Interviewer: The target is the transcriptional regulator WhiB from Mycobacteriaceae: MANPVEMESNGLCSYSDPENWFDYRKANEAKRICGNCPIRKACASAALDLEVVDGVWGGVNLPGEHATIEEHAVARRQLAFIVAAMDRQPEAHRQRSLAIRAAMHYAAFPGQRTHVAESASA

The starting design is a 68-residue minibinder: SPHNFRSFSKRSRRRIIHAAKQTVAQVLHRGGGVTRDEIERLVVKIDFSLSKDERDYAVERAAELLGA

Modelled complex:
């Protein structure tokens, strides 16, 4: 069954409103979601490569465009730590992350839901 | 930047960066090369409601980082 973007490529934030990863009031929730993201390493790497200054990336809340050079340096070290740590993650954590994404994908794309739920509402 | 990023509203800048972030992260996760047409398709699928200028900026940012 095809989908608009293959599940294996998705970050968990692709199943929610992107503003939630840039809203300081929702940063703790966003960080928790990123902690379970199957592509967390790639996301943290992208934040380093794009030199991003705000939002939650790879589970790191970046300090914003008006933050000091030192605050940005701390955040960039945190991103680098996550990139390195993802290579050492336990297999159980990886499997949990994949299961969470599958559940979120199932909830977001009706073509992957059971027919019973769709039939009951028709 | 080709579109003067600072002239976008704060909300637009966040949406642009999010679309570029997800595009780059997805391509890096899969590995291999990518074309600009593929980058544009990913940006559109991530946020189809971006204006043309927002989409073009996100595509340019992603393409620069991916070497496309």
């Amino acid at each position: 069954m095809a989908n608009p973007v293959e599940m294996e490529s998705n970050g968990l934030c692709s199943y929610s409103d992107p503003e939630n990863w840039f809203d300081y009031r929702k940063a703790n929730e966003a960080k928790r979601i990123c902690g379970n993201c199957p592509i967390r390493k790639a996301c943290a790497s992208a934040a380093l490569d794009l030199e991003v200054v705000d939002g939650v990336w790879g589970g790191v809340n970046l300090p914003g465009e008006h933050a000091t050079i030192e605050e940005h340096a701390v955040a960039r070290r945190q991103l680098a730590f996550i990139v390195a740590a993802m290579d050492r993650q336990p297999e159980a954590h990886r499997q949990r992350s994949l299961a969470i994404r599958a559940a979120m994908h199932y909830a977001a794309f009706p073509g992957q839901r059971t027919h019973v739920a769709e039939s009951a509402s028709a | 930047s080709p579109h003067n990023f600072r002239s976008f509203s704060k909300r637009s800048r966040r949406r642009i960066i999010h679309a570029a972030k997800q595009t780059v992260a997805q391509v890096l996760h899969r590995g291999g090369g990518v074309t600009r047409d593929e980058i544009e398709r990913l940006v559109v699928k991530i946020d189809f409601s971006l204006s043309k200028d927002e989409r073009d900026y996100a595509v340019e940012r992603a393409a620069e980082l991916l070497g496309a």

Where do they meet?

Designer: Mostly along the binder's first helix. Its middle lies against target Ala42, Cys43, Ala46 and Trp57. At one end, binder Arg11 and Arg14 reach target Glu19, Phe22 and Asp54; at the other, binder His29 meets target Glu8 and Ile39. All structures and outcomes here are computed predictions, with no experiment to confirm them.

Interviewer: With that design as the parent, what do R11G and R14Q do?

Designer: Binder Arg11 rests against target Glu19, while Arg14 touches target Phe22 and forms a salt bridge with Asp54. The mutant underperforms in silico. It has no reliable placement on the target. Lost charge pairing or a helix loosened by glycine could be responsible.

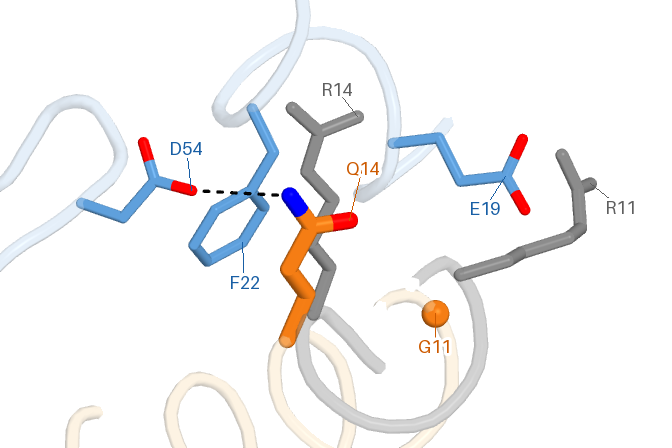
R11G and R14Q near target Glu19, Phe22 and Asp54, with old side chains gray, new ones orange and target residues blue. In every panel, a dashed line is a polar contact in that particular model; the text goes by what most predictions agree on, which may be fewer bonds.

Interviewer: What about L28Y?

Designer: Leu28, on the binder's first helix, only grazes target Ala42 and Asp49. This mutant outperforms the parent in silico by a wide margin and replaces it. Tyrosine lies across target Ala42, Ser45, Ala46 and Asp49 and hydrogen-bonds to Asp49. Its ring probably covers helical surface that leucine leaves open.

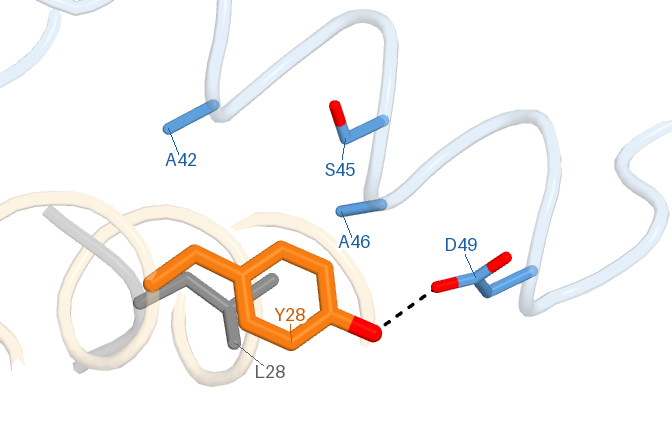
L28Y beside target Ala42, Ser45, Ala46 and Asp49.

Interviewer: And K45R with L65V?

Designer: Lys45, on the binder's second helix, brushes target Glu6 and Asn10; Leu65, on its third, contacts target Asp49 and Leu50. The pair outperforms in silico and is carried forward. Arg45 forms a salt bridge with target Glu6, Val65 keeps leucine's partners, and binder Ala20 gains target Leu50. The bridge may help, but neither mutation is isolated.

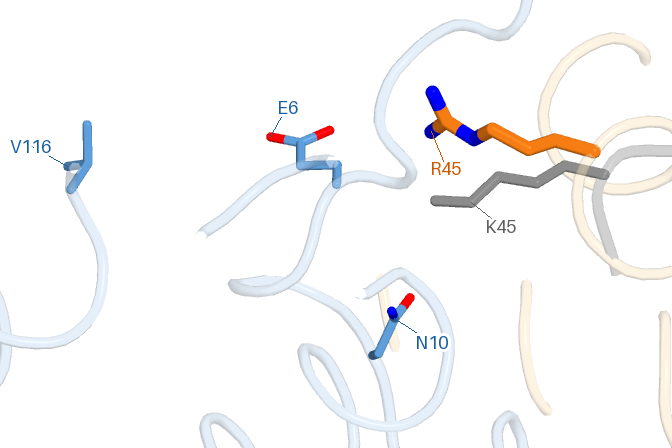
K45R near target Glu6 and Asn10.

Interviewer: How do R11K and Q26R fare?

Designer: In this parent, Arg11 skims target Glu19 and Gln26 touches target Ser9. The prediction hardly moves, so the parent stays. Lys11 remains marginal, and Arg26 adds a hydrogen bond to target Asn10 without evident benefit.

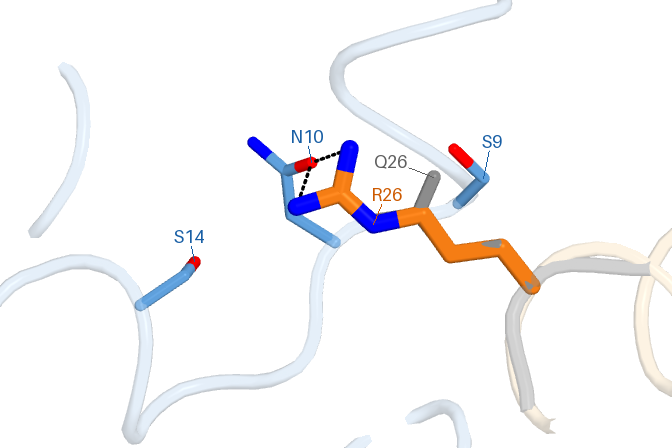
Q26R near target Ser9 and Asn10.

Interviewer: What happens with A25Y?

Designer: Binder Ala25 sits against target Ala42 and Cys43. The mutant underperforms severely in silico. No dependable complex emerges, probably because the helices approach too closely here to admit a ring.

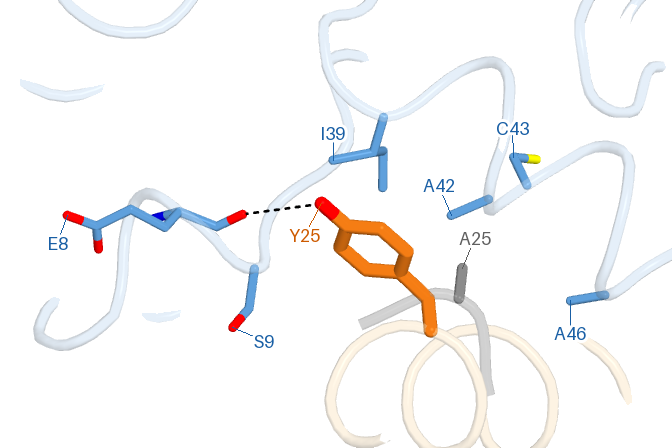
A25Y among target Ile39, Ala42, Cys43 and Ala46.

Interviewer: And A25Y together with H29F?

Designer: Binder Ala25 has those same partners, and His29 touches target Ile39. Again the mutant falls far below the parent in silico. Its placement is uncertain too, suggesting that Phe29 cannot offset crowding at position 25.

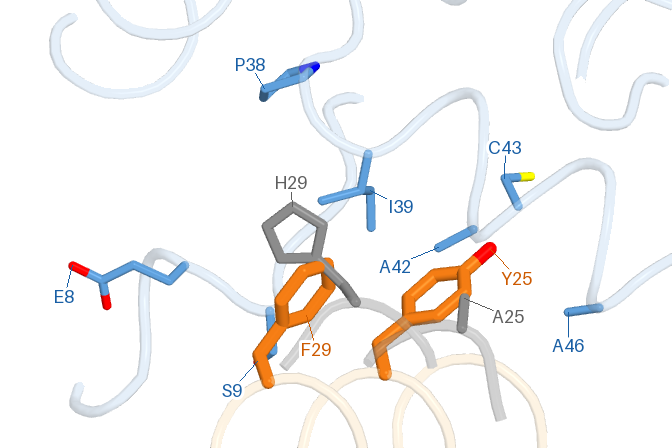
A25Y and H29F near target Ile39, Ala42 and Cys43.

Interviewer: What does R13F do?

Designer: Binder Arg13 forms a salt bridge with target Glu65. The mutant ties with the parent in silico and is not kept. Phenylalanine finds no lasting partner, so that bridge seems dispensable.

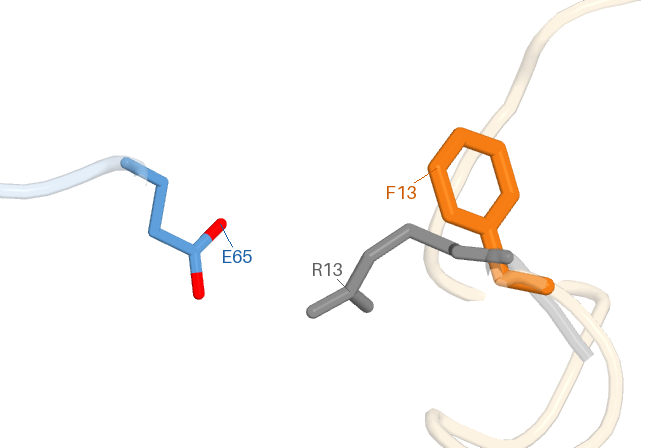
R13F near target Glu65.

Interviewer: How about S7A and Y28R?

Designer: Ser7, in a binder loop, has no consistent target contact, while Tyr28 covers target Ala42, Ser45, Ala46 and Asp49. In silico, the pair underperforms. Ala7 stays unengaged. Arg28 hydrogen-bonds to target Ser45 and forms a salt bridge with Asp49, but the ring's packing is gone, and binder Val24 loses target Leu50. Polar links apparently cannot replace that coverage.

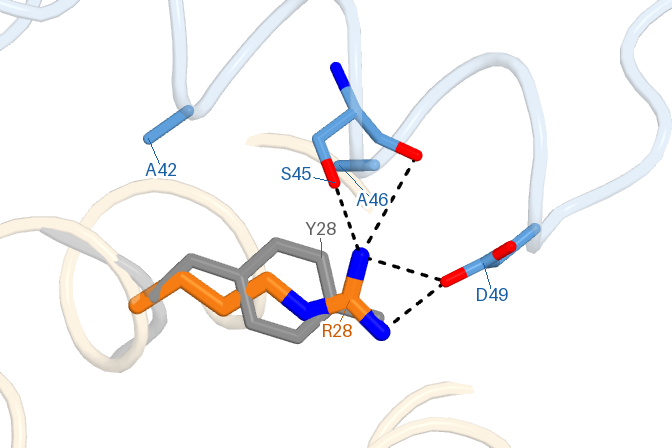
Y28R beside target Ala42, Ser45, Ala46 and Asp49.

Interviewer: And R13W?

Designer: Binder Arg13 pairs with target Glu65, as before. The computed result is level, leaving the parent in place. Tryptophan makes no stable contact, and binder Ile17 and Val24 lose target Val52 and Leu50, respectively. Position 13 appears to offer rings nothing to rest on.

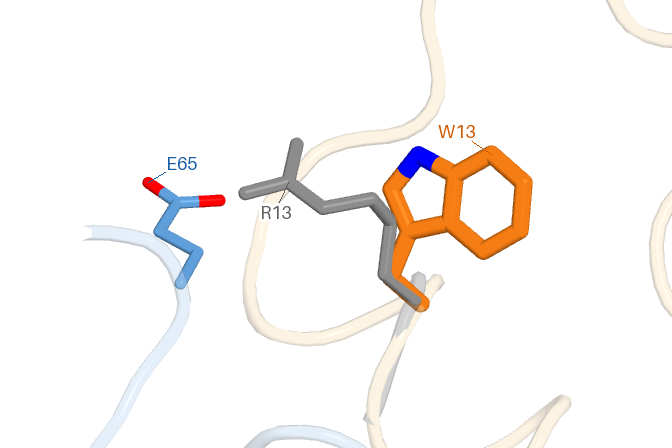
R13W near target Glu65.

Interviewer: What of I46Q with R61L?

Designer: Binder Ile46 has no regular partner on the target; Arg61, on the third helix, lies against target Leu50 and hydrogen-bonds to its backbone. The mutant matches the parent in silico and is set aside. Gln46 is unengaged and Leu61 only brushes target Leu50, so the hydrogen bond looks optional.

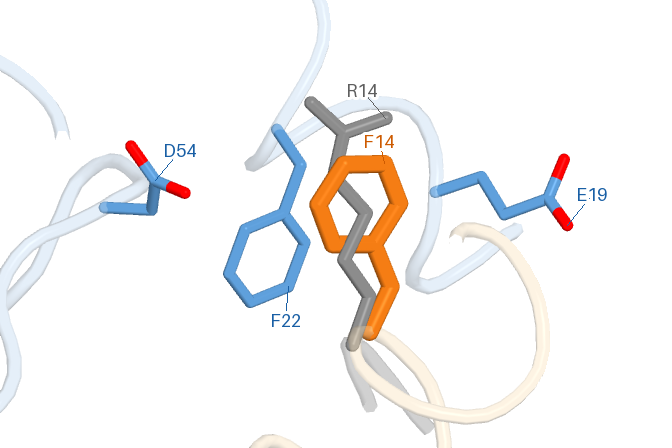
R61L near target Leu50.

Interviewer: And I46Q with K21V?

Designer: Binder Ile46 is still unengaged, while Lys21 contacts target Cys43, Ala46, Leu50 and Trp57. This combination outperforms in silico and becomes the parent. Val21 rests against target Leu50 and Trp57, and Gln46 makes a backbone-to-backbone hydrogen bond with target Met1. Valine plausibly avoids burying a charge in a nonpolar patch, though either mutation may contribute.

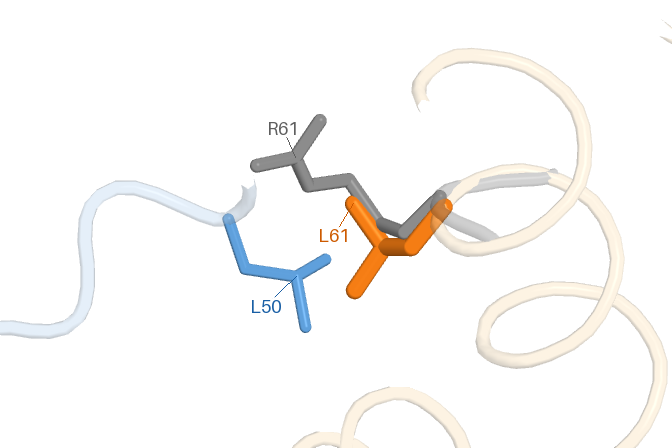
R61L, the mutation previously paired with I46Q, near target Leu50.



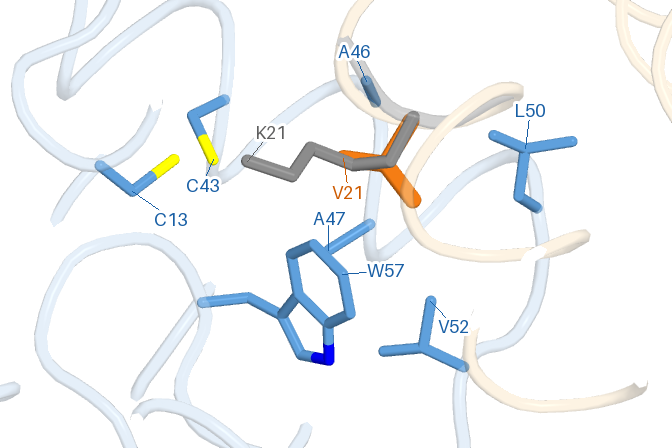
K21V among target Cys43, Ala46, Leu50 and Trp57.

Interviewer: What does R14K do?

Designer: Binder Arg14 touches target Phe22 and pairs with Asp54. Performance in silico is about equal, and the parent stands. Lysine keeps target Phe22 and bridges to Glu19 instead, suggesting that either acid can serve.

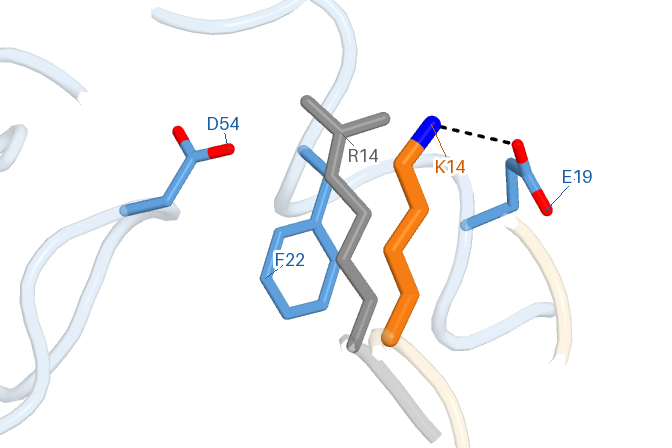
R14K near target Glu19, Phe22 and Asp54.

Interviewer: And R14F with R45L, on the earlier parent that still has Lys21 and Ile46?

Designer: Binder Arg14 has the same partners there, and Arg45 pairs with target Glu6. That mutant underperforms its parent in silico. Phe14 keeps target Phe22 and Leu45 grazes target Met1 and Asn3, but both salt bridges vanish, which probably explains the decline.

Interviewer: On the current parent, how do E40R and R61M fare?

Designer: Binder Glu40 has no steady partner, and Arg61 holds target Leu50. The prediction is essentially unchanged, so neither is kept. Arg40 stays free, and Met61 touches target Leu50 without the hydrogen bond. Binder Gln22 gains target Cys13 while Ala20 loses target Leu50, possibly an even trade.

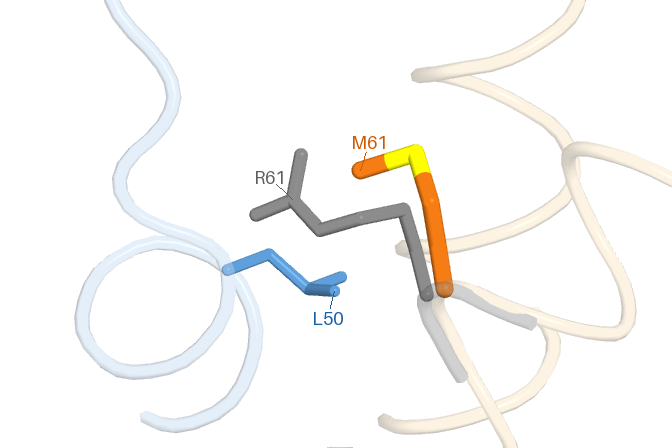
R61M near target Leu50.

Interviewer: What about Q22M and R45A?

Designer: Binder Gln22 skims target Gly11, Cys13, Ile39, Cys43 and Trp57, and Arg45 pairs with target Glu6. It is a draw in silico, and the parent stays. Met22 settles against target Cys13, while Ala45 loses the bridge. Nearby packing shifts both ways, so gains and losses may cancel.

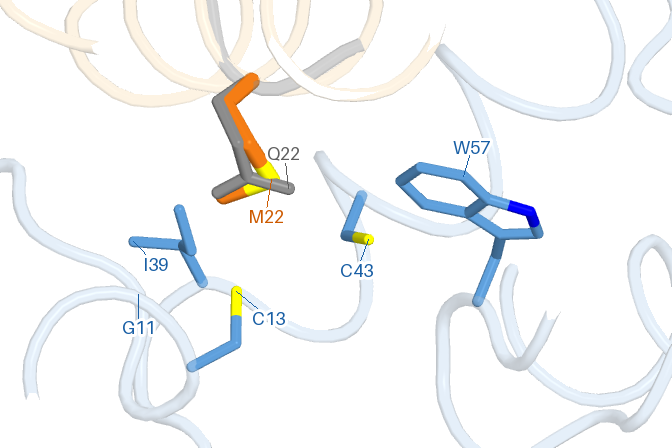
Q22M among target Cys13, Ile39, Cys43 and Trp57.

Interviewer: And Q22M with R6L?

Designer: Binder Gln22 has those same light contacts, and Arg6, in a loop, pairs with target Glu65. The mutant performs like the parent in silico and is not retained. Met22 again meets target Cys13, binder Val21 gains target Ala46, and Leu6 finds no partner. This bridge also seems nonessential.

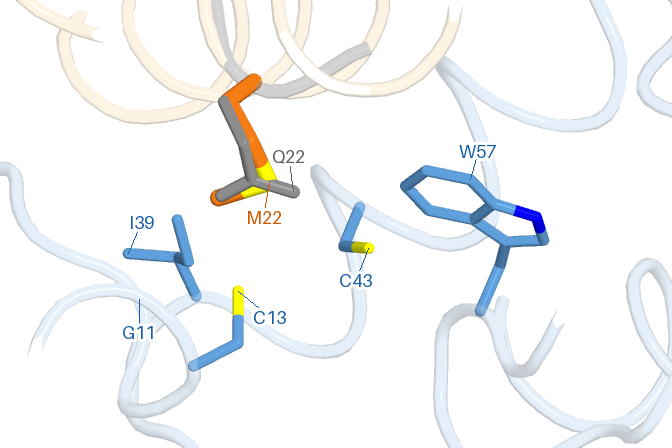
Q22M near target Gly11, Cys13 and Trp57.

Interviewer: What happens with A25I and H29F?

Designer: Binder Ala25 contacts target Ala42 and Cys43, and His29 contacts target Ile39. The mutant underperforms in silico. Ile25 adds target Ile39 and Phe29 adds target Glu8 and Ser9, but binder Tyr28 loses target Ala42. Extra bulk may wedge the helices apart.

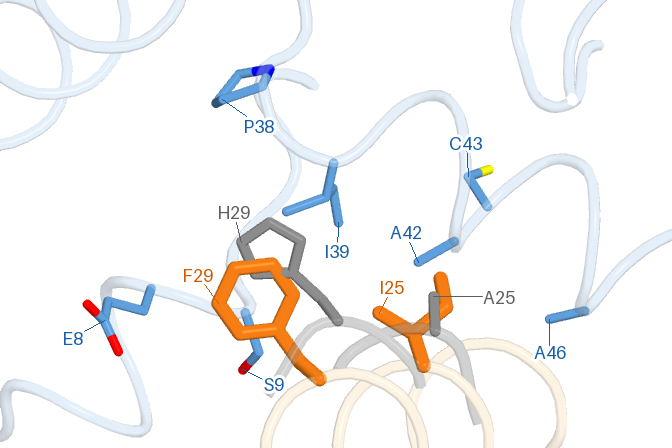
A25I and H29F near target Glu8, Ser9, Ile39 and Ala42.

Interviewer: And I17M with A20E?

Designer: Binder Ile17 lies against target Val52 and Trp57, and Ala20 against target Leu50. No clear difference appears in silico, so the parent remains. Met17 trades target Trp57 for Phe22 and Asp54, Glu20 keeps target Leu50, and binder His18 loses target Trp57. The packing seems simply redistributed.

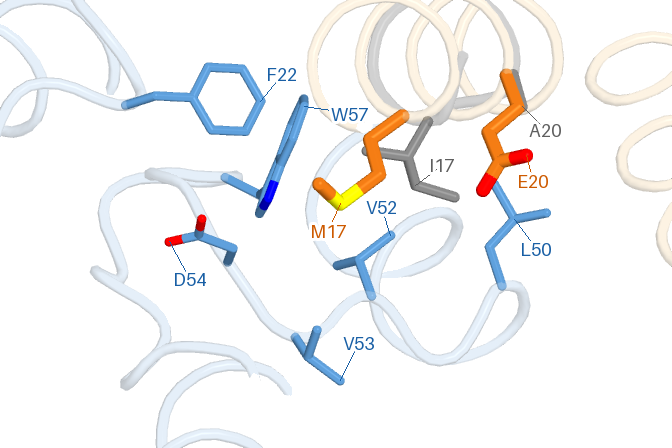
I17M and A20E near target Phe22, Leu50, Val52 and Trp57.

Interviewer: Which design ranks highest overall?

Designer: The one carrying K21V, L28Y, K45R, I46Q and L65V, which far outperforms the start in silico and has a confidently predicted interface: SPHNFRSFSKRSRRRIIHAAVQTVAQVYHRGGGVTRDEIERLVVRQDFSLSKDERDYAVERAAEVLGA

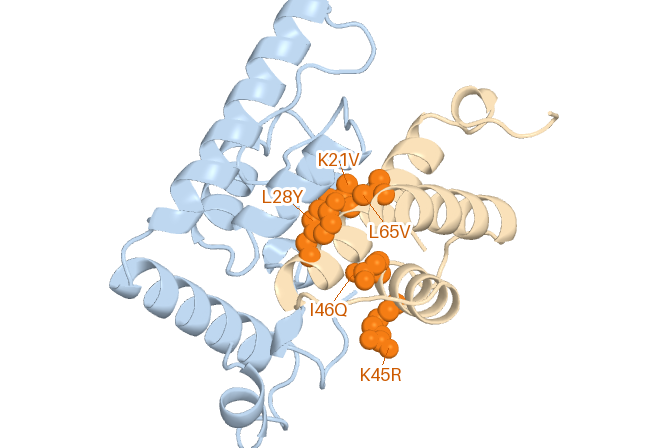
The final complex, with the target pale blue, the binder pale orange and side chains that differ from the start as orange spheres.

Interviewer: So what does this target want from a binder?

Designer: The predictions favor a closely fitted first helix. The clearest preference is tyrosine at binder position 28, covering the target helix from Ala42 to Asp49. They also favor a small residue at binder 25 and, less certainly, a compact nonpolar one at 21, facing target Leu50 and Trp57. A positive side chain at binder 14 suits target Glu19 or Asp54, while binder positions 6, 13 and 61 appear tolerant. They argue against bulk at 25, trading the ring at 28 for charge, and removing several interface arginines at once.